What a binder needs on the helix-and-strand face of a DUF4920 protein

Look first at the surface to be covered. On this target, a DUF4920 domain-containing protein from Sphingobacteriaceae, helices and loops lie beside a group of strands. Isoleucine, leucine and alanine side chains make much of the patch oily, a tryptophan adds a broad aromatic surface, and lysines and aspartates bring charge. The binder is a small protein of three helices, and the middle one supplies most of the contacts. All the structures are computed models, and each verdict on binding is a prediction drawn from the modeled interface, not a laboratory measurement.

Target sequence: MKRNLLYIFFLSLTILSCTDRKKIRLHGFNNFKGVVLGDSVVNNNVRDLSAMLDLVQGGDREKVTIKGRVDNVAKDGANWLTIKLPNNDLMKVNFEDNNFSVPKDIKGKTVVLKGMAKADVLNIAQQKEIAQQIGLSKNAIDSIKSPKRIISFDAKGMVIL

Starting binder sequence: SDFSEEEQKIVDKLRAFFETEKSSSKAFIVFQVIRDVLQAQGLDKLEDELIKLYNEWAKKVSQ

Modelled complex:
Amino acid sequence: MKRNLLYIFFLSLTILSCTDRKKIRLHGFNNFKGVVLGDSVVNNNVRDLSAMLDLVQGGDREKVTIKGRVDNVAKDGANWLTIKLPNNDLMKVNFEDNNFSVPKDIKGKTVVLKGMAKADVLNIAQQKEIAQQIGLSKNAIDSIKSPKRIISFDAKGMVIL
Amino acid sequence: SDFSEEEQKIVDKLRAFFETEKSSSKAFIVFQVIRDVLQAQGLDKLEDELIKLYNEWAKKVSQ
Repeated sequence: MKRNLLYIFFLSLTILSCTDRKKIRLHGFNNFKGVVLGDSVVNNNVRDLSAMLDLVQGGDREKVTIKGRVDNVAKDGANWLTIKLPNNDLMKVNFEDNNFSVPKDIKGKTVVLKGMAKADVLNIAQQKEIAQQIGLSKNAIDSIKSPKRIISFDAKGMVIL
Repeated sequence: SDFSEEEQKIVDKLRAFFETEKSSSKAFIVFQVIRDVLQAQGLDKLEDELIKLYNEWAKKVSQ
């Protein structure tokens, strides 16, 4: 009697897992409300912007969804924007599939982006070389104490909220 | 001029870099590295000039 109840419970968990997958697909088209550009952006697999600060060289190889405030938008036909990261660095967002143009009046608006995050990780020596070529002081160059992540995002879709 | 002689040399090198640089990724890397150092050192006038030069570069190369 009790062994049969555990067997039924185990089968129920398996069926719920399959049902949750179908239910998620059927309800996984809960798009963010707003102006949609490019690929649709569903409200799942959303990563906090702080996750961008931990990327290793090359970044993630799977699409992610992120939400951020537009810092600046490219002008005069260029098709990119910047998002301010939690550490006040900028993340450059590129739209390599140019089937749409980024509106130029969205500075300060919140957007949801789907795409691939990338990181260029500069070691201390690489940063010091740049600072030395610009002629920064020895004290300023010596203040460079850690690697720096330059974060970019190749967006396939955007929702302007 | 609001810059000292040493500050003006820095400004001149930044201007020369942005006048010749065509790669948006390299220009963005240089901008971010230098801005980070200027912010950490409290060099606000140089940071403001860097931002101005980068914005002028970004406008020019988007033509």

Each mutant below is built on the best design so far and replaces it only if it is predicted to do better.

Begin with the binder's first two helices. Leu14, in helix 1, rests against target Ile134. Asp36, in helix 2, lies against target Lys148 but also near Asp89, a like charge. What happens in the mutant Leu14Pro/Asp36Leu?

Prediction: it is much less likely to bind, by the model, and the best design so far stays. No reliable placement on the target emerges, so there are no new contacts to read. Proline fits poorly inside a helix, which may be part of the trouble, but the two mutations are not separated.

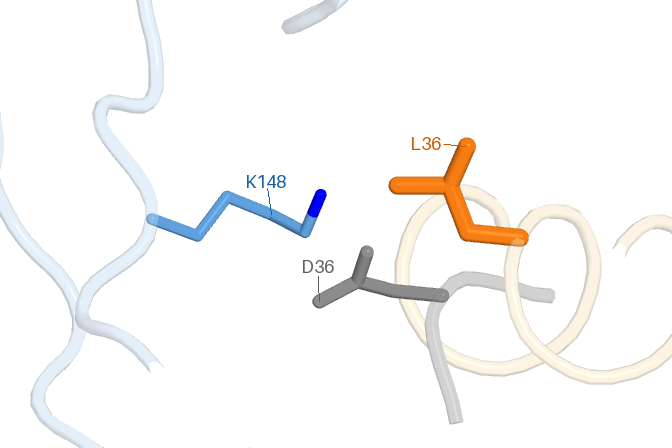
Asp36Leu on the binder, with the old side chain in gray, the new one in orange and target Lys148 in blue. The close-ups each come from a single predicted structure, whose polar contacts are dashed; only those that persist from model to model count as bonds in the text.

Now take three positions in helix 2 that do little. Arg35 only grazes target Leu90, Leu38 only grazes Leu136, and Ala40 has no lasting contact. Does more bulk help, in the mutant Arg35Lys/Leu38Phe/Ala40Phe?

Prediction: affinity is essentially unchanged, and the mutant is not carried forward. Phe38 now lies against target Leu136 and Phe40 against Ser143, while Lys35 has only a slight contact with Asn88. Extra aromatic surface here seems to bring no net gain.

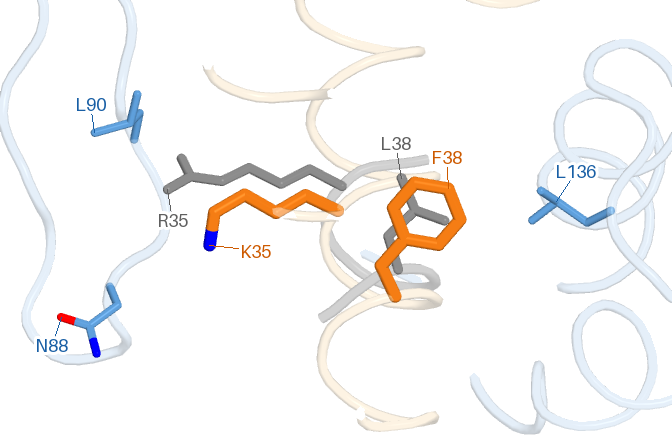
Arg35Lys and Leu38Phe on the binder, near target Asn88, Leu90 and Leu136.

Val37, also in helix 2, nestles among target Leu136, Ala140 and Ile144. Its neighbor Leu38 makes only light contact with Leu136. How does the mutant Val37Asp/Leu38Ile fare?

Prediction: it is much less likely to bind, and the best design so far stands. Neither new residue keeps a steady contact, and the whole binder shifts. Phe17 gains target Ile134, but Ile10, Leu14 and Phe28 each lose an oily partner. A likely reason is that aspartate puts a charge where the target offers mostly oily side chains.

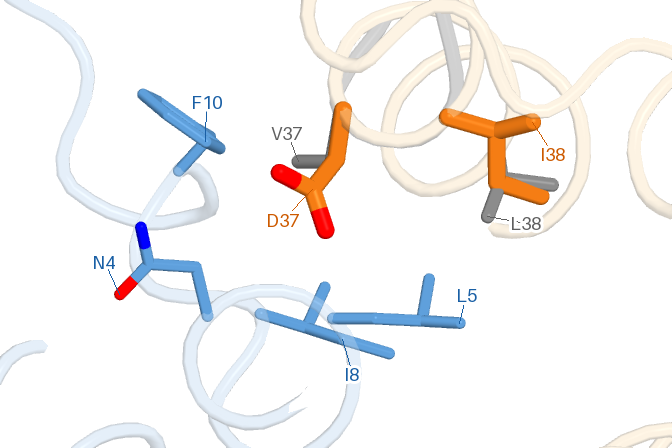
Val37Asp and Leu38Ile, with the old binder laid onto the new pose and target Asn4, Leu5, Ile8 and Phe10 drawn.

Ile34 in helix 2 touches target Ile130, Ala131, Ile134 and Leu136. Arg35 brushes Leu90, and Lys59 in helix 3 brushes Asp76. Can the interface absorb Ile34Leu/Arg35Ser/Lys59Ser?

Prediction: yes, with no real change in affinity, though the mutant does not displace the best design so far. Leu34 keeps only Ile130 and Ile134, but the binder's Leu38 now reaches Leu136. Ser35 has no steady contact, and Ser59 meets Lys75. Leucine is as oily as isoleucine, which may explain the tolerance at 34.

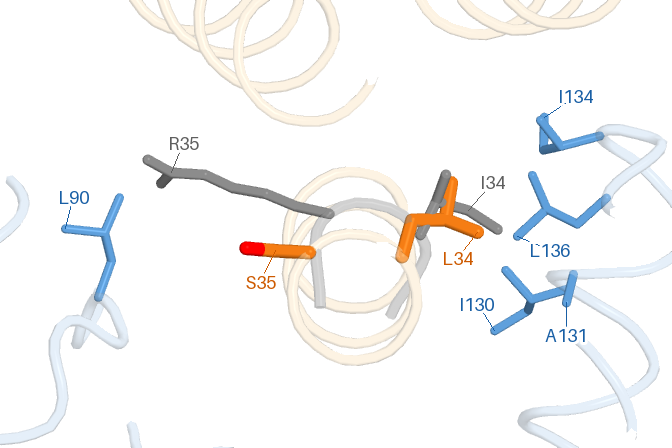
Ile34Leu and Arg35Ser on the binder, with target Leu90, Ile130, Ala131, Ile134 and Leu136.

Return to Val37 and its partners Leu136, Ala140 and Ile144, and add Ser62, in the binder's tail. Ser62 hydrogen-bonds to the backbone of target Lys75 and touches Asp76 and Ala78. Would the mutant Val37Tyr/Ser62Lys hold on better?

Prediction: it is less likely to bind, by the model, and is set aside. Tyr37 keeps Leu136 and Ala140 but loses Ile144, while Lys62 has no steady contact. Tyrosine may be too large or too polar for this spot, though the loss at 62 could matter as well.

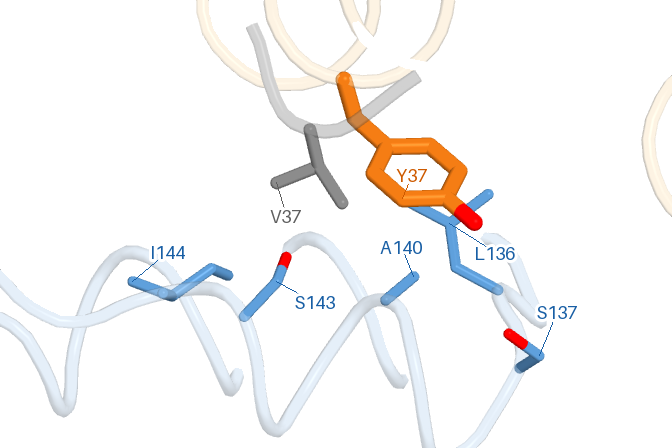
Val37Tyr on the binder, with target Leu136, Ser137, Ala140, Ser143 and Ile144.

Next, Ile10 in helix 1 sits on target Gly135 and Leu136, and Gln41 at the end of helix 2 sits on Ala140. What does Ile10Val/Gln41Arg do?

Prediction: affinity hardly moves, and the best design so far is kept. Val10 retains Leu136, and Arg41 touches both Asn139 and Ala140. Elsewhere, contacts are traded: Ser24 reaches Trp80, while Ile29 loses Leu122. Valine is still oily, which plausibly suits Leu136.

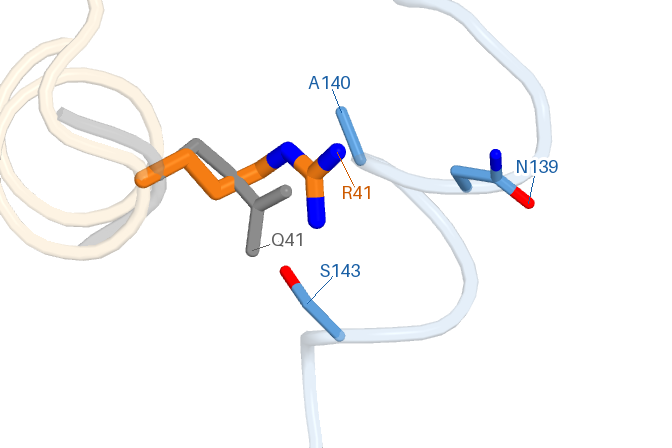
Gln41Arg, with the old binder laid onto the new pose and target Asn139, Ala140 and Ser143 drawn.

Consider the far end of the binder. Lys59 grazes target Asp76, and Ser62 has its hydrogen bond to the Lys75 backbone plus contacts with Asp76 and Ala78. What follows from Lys59Glu/Ser62Gly?

Prediction: the mutant is more likely to bind, by the model, and becomes the best design so far. Glu59 now lies against Lys75, an opposite charge, which may help. Gly62 gives up its steady contacts, so the gain comes in spite of that loss, and the pair cannot be divided.

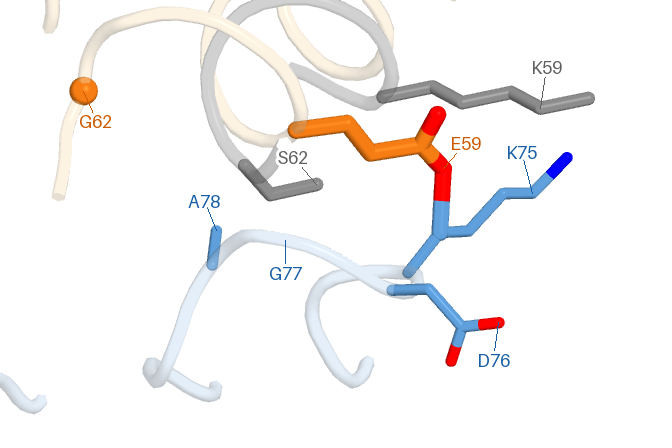
Lys59Glu and Ser62Gly on the binder, with target Lys75, Asp76, Gly77 and Ala78.

In the middle helix, Phe28 covers target Lys92 and Ile150, and Ile29 touches Asp120, Leu122 and Ile150. Is a more polar pair, Phe28Tyr/Ile29Ser, acceptable?

Prediction: affinity decreases, and the mutant is not kept. Tyr28 holds both old partners and adds a hydrogen bond to the backbone of Leu90. Ser29, however, only skims Leu122 and Ile150, and Gln32 loses Ile150. The small, polar serine probably gives up useful oily contact, although tyrosine's share is unknown.

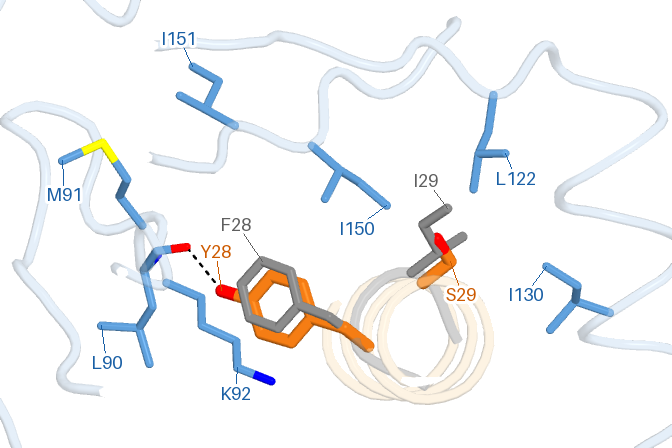
Phe28Tyr and Ile29Ser on the binder, with target Leu90, Met91, Lys92, Leu122, Ile130, Ile150 and Ile151.

Ser24, at the start of helix 2, hydrogen-bonds to target Lys92, and Val37 still sits among Leu136, Ala140 and Ile144. Do larger side chains serve better, in Ser24Gln/Val37Phe?

Prediction: this mutant is less likely to bind, and the best design so far remains. Phe37 keeps all three partners and adds Ala131, yet Ile34 loses Ala131 and Gln24 merely grazes Lys92. Perhaps the bulky ring crowds its neighbor, but the lost hydrogen bond is another candidate.

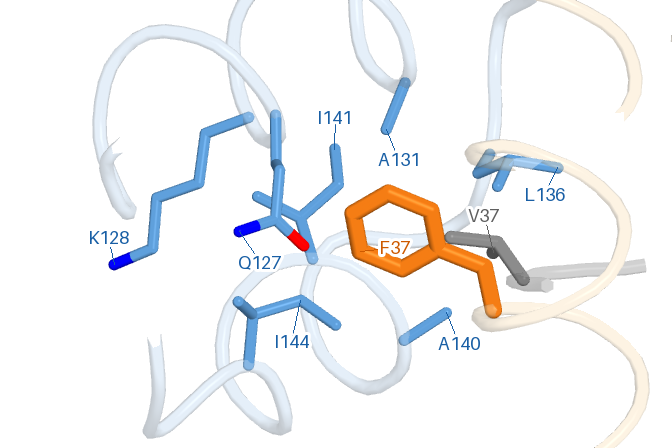
Val37Phe on the binder, with target Gln127, Lys128, Ala131, Leu136, Ala140, Ile141 and Ile144.

Three oily residues come next: Ile10 on target Leu136, Leu14 on Ile134, and Ile34 on Ile130, Ala131, Ile134 and Leu136. What if they become Ile10Trp/Leu14Ile/Ile34Phe?

Prediction: affinity decreases sharply, and the mutant is dropped. Trp10 moves to Ala140, Ile14 loses steady contact, and Phe34 keeps only Leu136. Gln32 gains Lys148 and Asn55 gains a hydrogen bond to Asn72, without rescuing the result. The larger rings probably fit poorly, though no single mutation can be blamed.

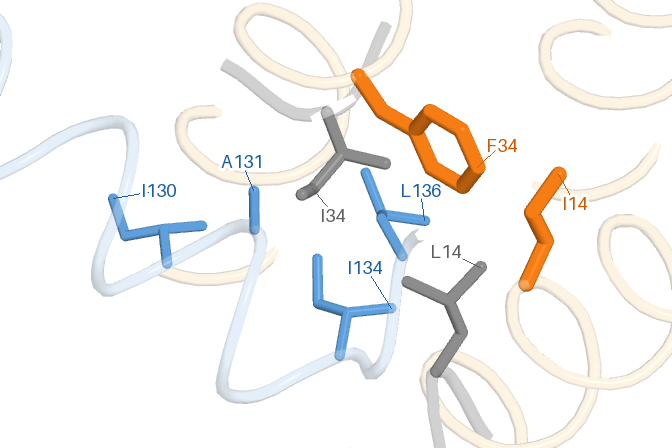
Ile34Phe and Leu14Ile on the binder, with target Ile130, Ala131, Ile134 and Leu136.

A gentler question: Ile10 touches target Leu136, and Ser24 hydrogen-bonds to Lys92. Does Ile10Leu/Ser24Asn matter?

Prediction: there is no meaningful change, so the best design so far stays. Leu10 keeps Leu136, as a side chain of similar size and oiliness might. Asn24 has only slight contact with Trp80 and Lys92, and small gains and losses appear elsewhere.

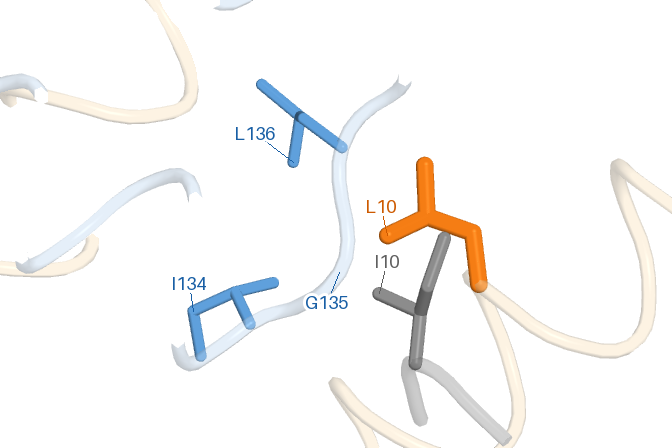
Ile10Leu on the binder, with target Ile134, Gly135 and Leu136.

Can a charge replace an oily residue at 29, where Ile29 meets target Asp120, Leu122 and Ile150? The mutant is Ile10Val/Ile29Lys, with Ile10 again on Leu136.

Prediction: affinity stays about level, and the mutant is not adopted. Val10 keeps Leu136. Lys29 forms a salt bridge with Asp120 and touches Leu122 and Ile130, so the charge pairing may make up for the lost contact with Ile150.

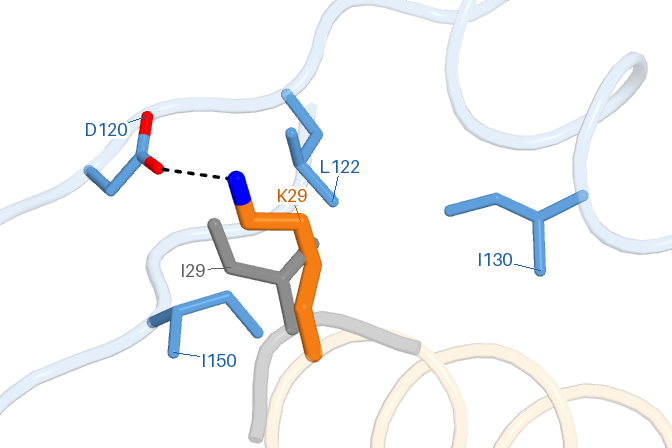
Ile29Lys on the binder, with target Asp120, Leu122, Ile130 and Ile150.

Now Glu6 in helix 1, which has no steady target contact, joins Leu14 on target Ile134 and Val30 on Ile130. What comes of Glu6Phe/Leu14Ala/Val30Glu?

Prediction: it is about as likely to bind as before, and the best design so far is retained. Phe6 finds Ser137, Ala14 only grazes Ile134, and Glu30 still touches Ile130. The gain at 6 may offset the smaller side chain at 14, but the contacts do not settle it.

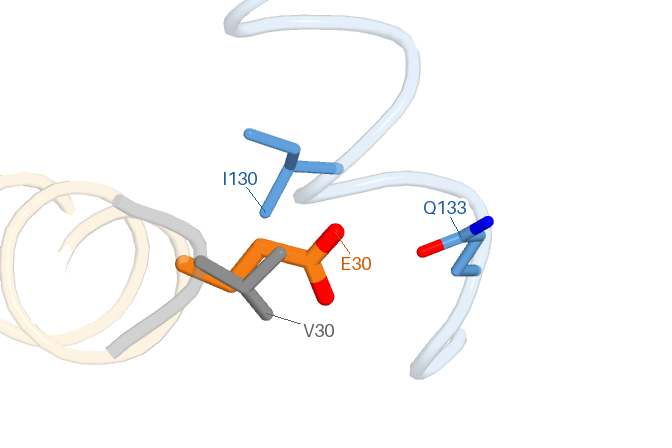
Val30Glu on the binder, with target Ile130 and Gln133.

Back to Phe28, on target Lys92 and Ile150. Arg35 grazes Asn88 and Leu90, and Leu38 grazes Leu136. How does Phe28Thr/Arg35Phe/Leu38Lys behave?

Prediction: it is much less likely to bind, and goes no further. Thr28 has only a faint contact with Leu90, Phe35 sits on Asn88, and Lys38 has no steady partner. Ile34 also loses Ile130 and Ala131. Threonine is too small to replace the ring's contact surface, a likely part of the cause.

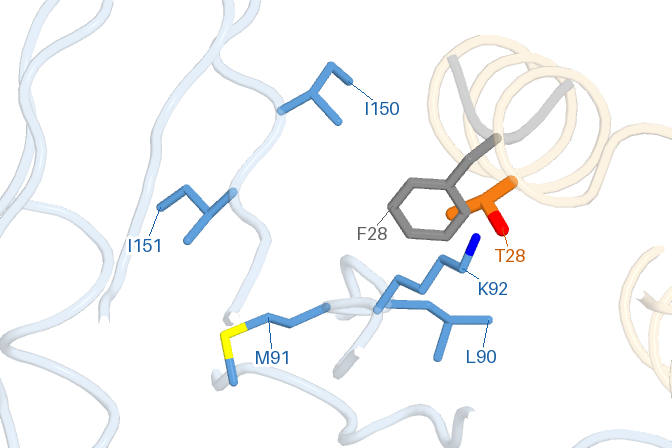
Phe28Thr on the binder, with target Leu90, Met91, Lys92, Ile150 and Ile151.

What if the replacement at 28 is long and oily instead? The mutant Phe28Met/Ala58Met changes Phe28, on Lys92 and Ile150, and Ala58 in helix 3, on target Trp80.

Prediction: affinity increases, and this is now the best design so far. Met28 touches Thr82, Leu90 and Lys92, while Met58 covers Asn72, Val73 and Trp80. Some contacts made by Ile29, Gln32 and Glu59 disappear. The longer side chain at 58 offers more surface to the target, a plausible source of the gain.

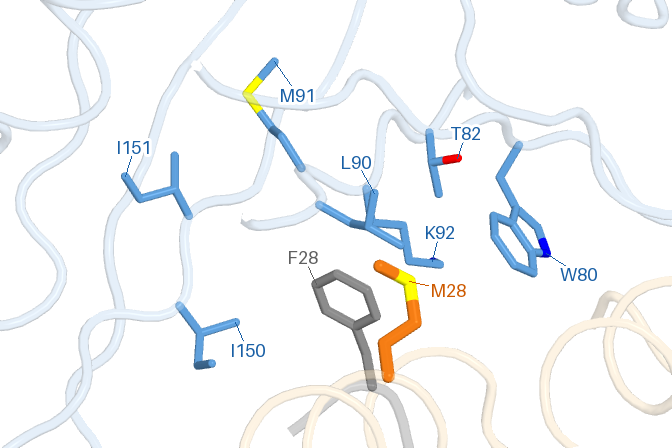
Phe28Met on the binder, with target Trp80, Thr82, Leu90, Met91, Lys92, Ile150 and Ile151.

Tryptophan returns at position 10, where Ile10 touches target Leu136. Val33 lies on Gln127 and Ile130, and Arg35 now has a hydrogen bond to the Asn88 backbone and a salt bridge with Asp89. What does Ile10Trp/Val33Thr/Arg35His do?

Prediction: affinity falls steeply, and the best design so far holds. Trp10 actually gains contacts, with Gly135, Leu136 and Ser137, including a hydrogen bond to the Gly135 backbone. Thr33 keeps both partners, but His35 only skims Asn88. Losing arginine's salt bridge may contribute; the contacts alone do not explain so large a drop.

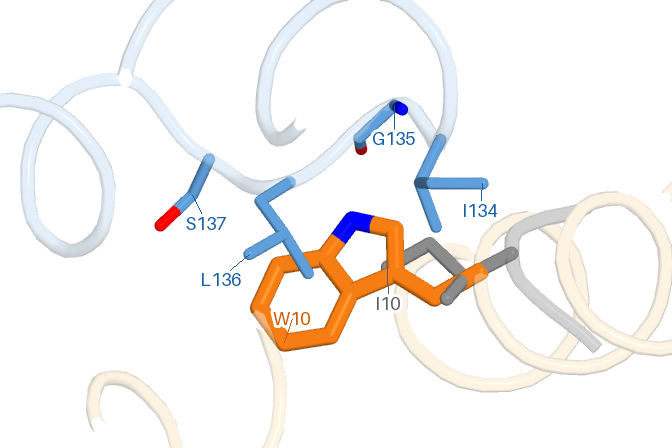
Ile10Trp on the binder, with target Ile134, Gly135, Leu136 and Ser137.

Ser25 grazes target Lys92, Met28 lies on Thr82, Leu90 and Lys92, and Gln41 touches Ala140. What does Ser25Asp/Met28Phe/Gln41Asn change?

Prediction: the mutant is more likely to bind, by the model, and it becomes the best design so far. Asp25 forms a salt bridge with Lys92. Phe28 spans Thr82, Leu90, Met91, Lys92 and Ile150, and Asn41 keeps Ala140 while hydrogen-bonding to Ser143. Opposite charges at 25 and 92 are one likely contribution, but the three mutations share the credit.

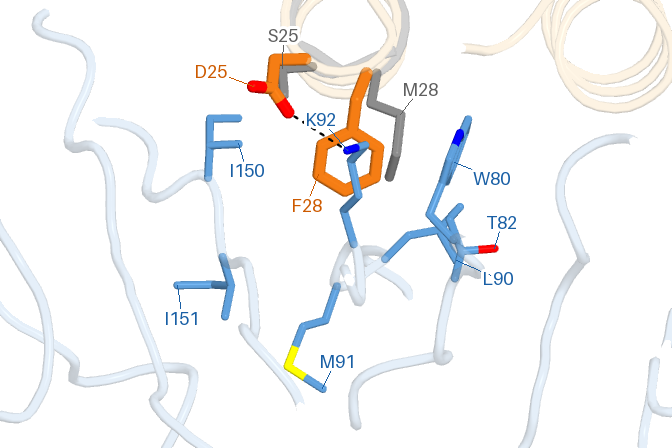
Met28Phe and Ser25Asp on the binder, with target Trp80, Thr82, Leu90, Met91, Lys92, Ile150 and Ile151.

Last, Ile29 touches target Ile150, and Val37 has its usual three partners, Leu136, Ala140 and Ile144. Is there room for Ile29Thr/Val37Leu?

Prediction: affinity is nearly the same, so the mutant is not carried forward. Thr29 has only light contacts, Leu37 keeps Leu136 and Ile144 but not Ala140, and Phe31 loses Leu90. Leucine at 37 remains oily without adding a ring or a charge, which may be why it is tolerated.

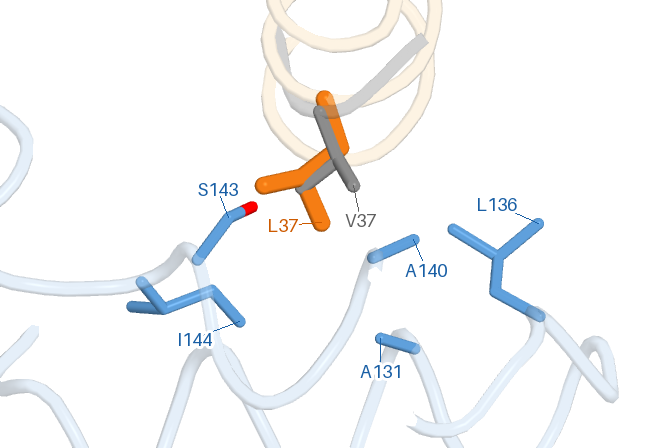
Val37Leu on the binder, with target Ala131, Leu136, Ala140, Ser143 and Ile144.

The overall best is therefore the mutant that brought in Ser25Asp/Met28Phe/Gln41Asn. Compared with the start, it carries Ser25Asp, Gln41Asn, Ala58Met, Lys59Glu and Ser62Gly, with phenylalanine back at 28. Its predicted affinity is far higher than the starting design's.

Final binder sequence: SDFSEEEQKIVDKLRAFFETEKSSDKAFIVFQVIRDVLQANGLDKLEDELIKLYNEWMEKVGQ

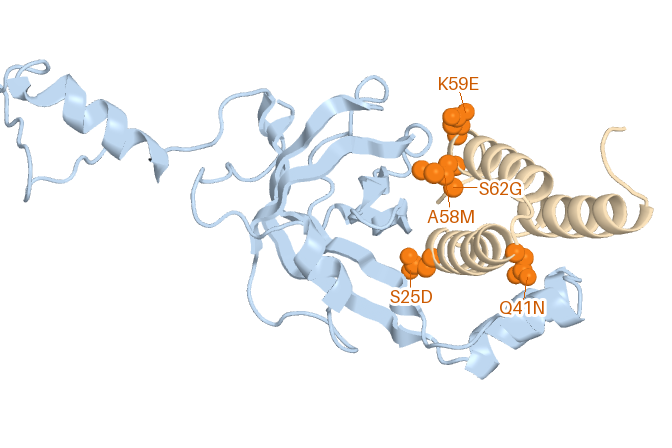
The whole final complex, with the target in pale blue, the binder in pale orange, and side chains that differ from the start as orange spheres.

So what does this target want from a binder? The predictions favor an oily core from the middle helix, set on target Ile130, Ala131, Ile134, Leu136, Ala140 and Ile144. Position 37 wants a modest oily side chain: valine or leucine serves, while the mutants with aspartate, tyrosine or phenylalanine all fare worse, each alongside another mutation. Position 34 accepts isoleucine or leucine; phenylalanine appears only in a mutant that fails badly in the model. Position 10 takes isoleucine, valine or leucine, and both mutants with tryptophan there drop sharply.

At the strands, position 28 favors a large oily side chain. Phenylalanine and methionine both appear in improved designs, while the mutants with tyrosine or threonine lose ground. Position 29 is more forgiving, since lysine and threonine hold level, though serine appears in a weaker mutant. Methionine at 58 is a promising cover for target Trp80.

Around the edge, charge is best matched to its partner: aspartate at 25 faces target Lys92, and glutamate at 59 may suit Lys75, although that contact is not lasting. Arginine at 35 can pair with Asp89, yet lysine and serine there cost little in earlier designs. The predictions advise against a charge at 37, a proline within helix 1, and bulky rings at 10 or 37. Because every mutant combines mutations, these are leanings to test one at a time, not settled rules.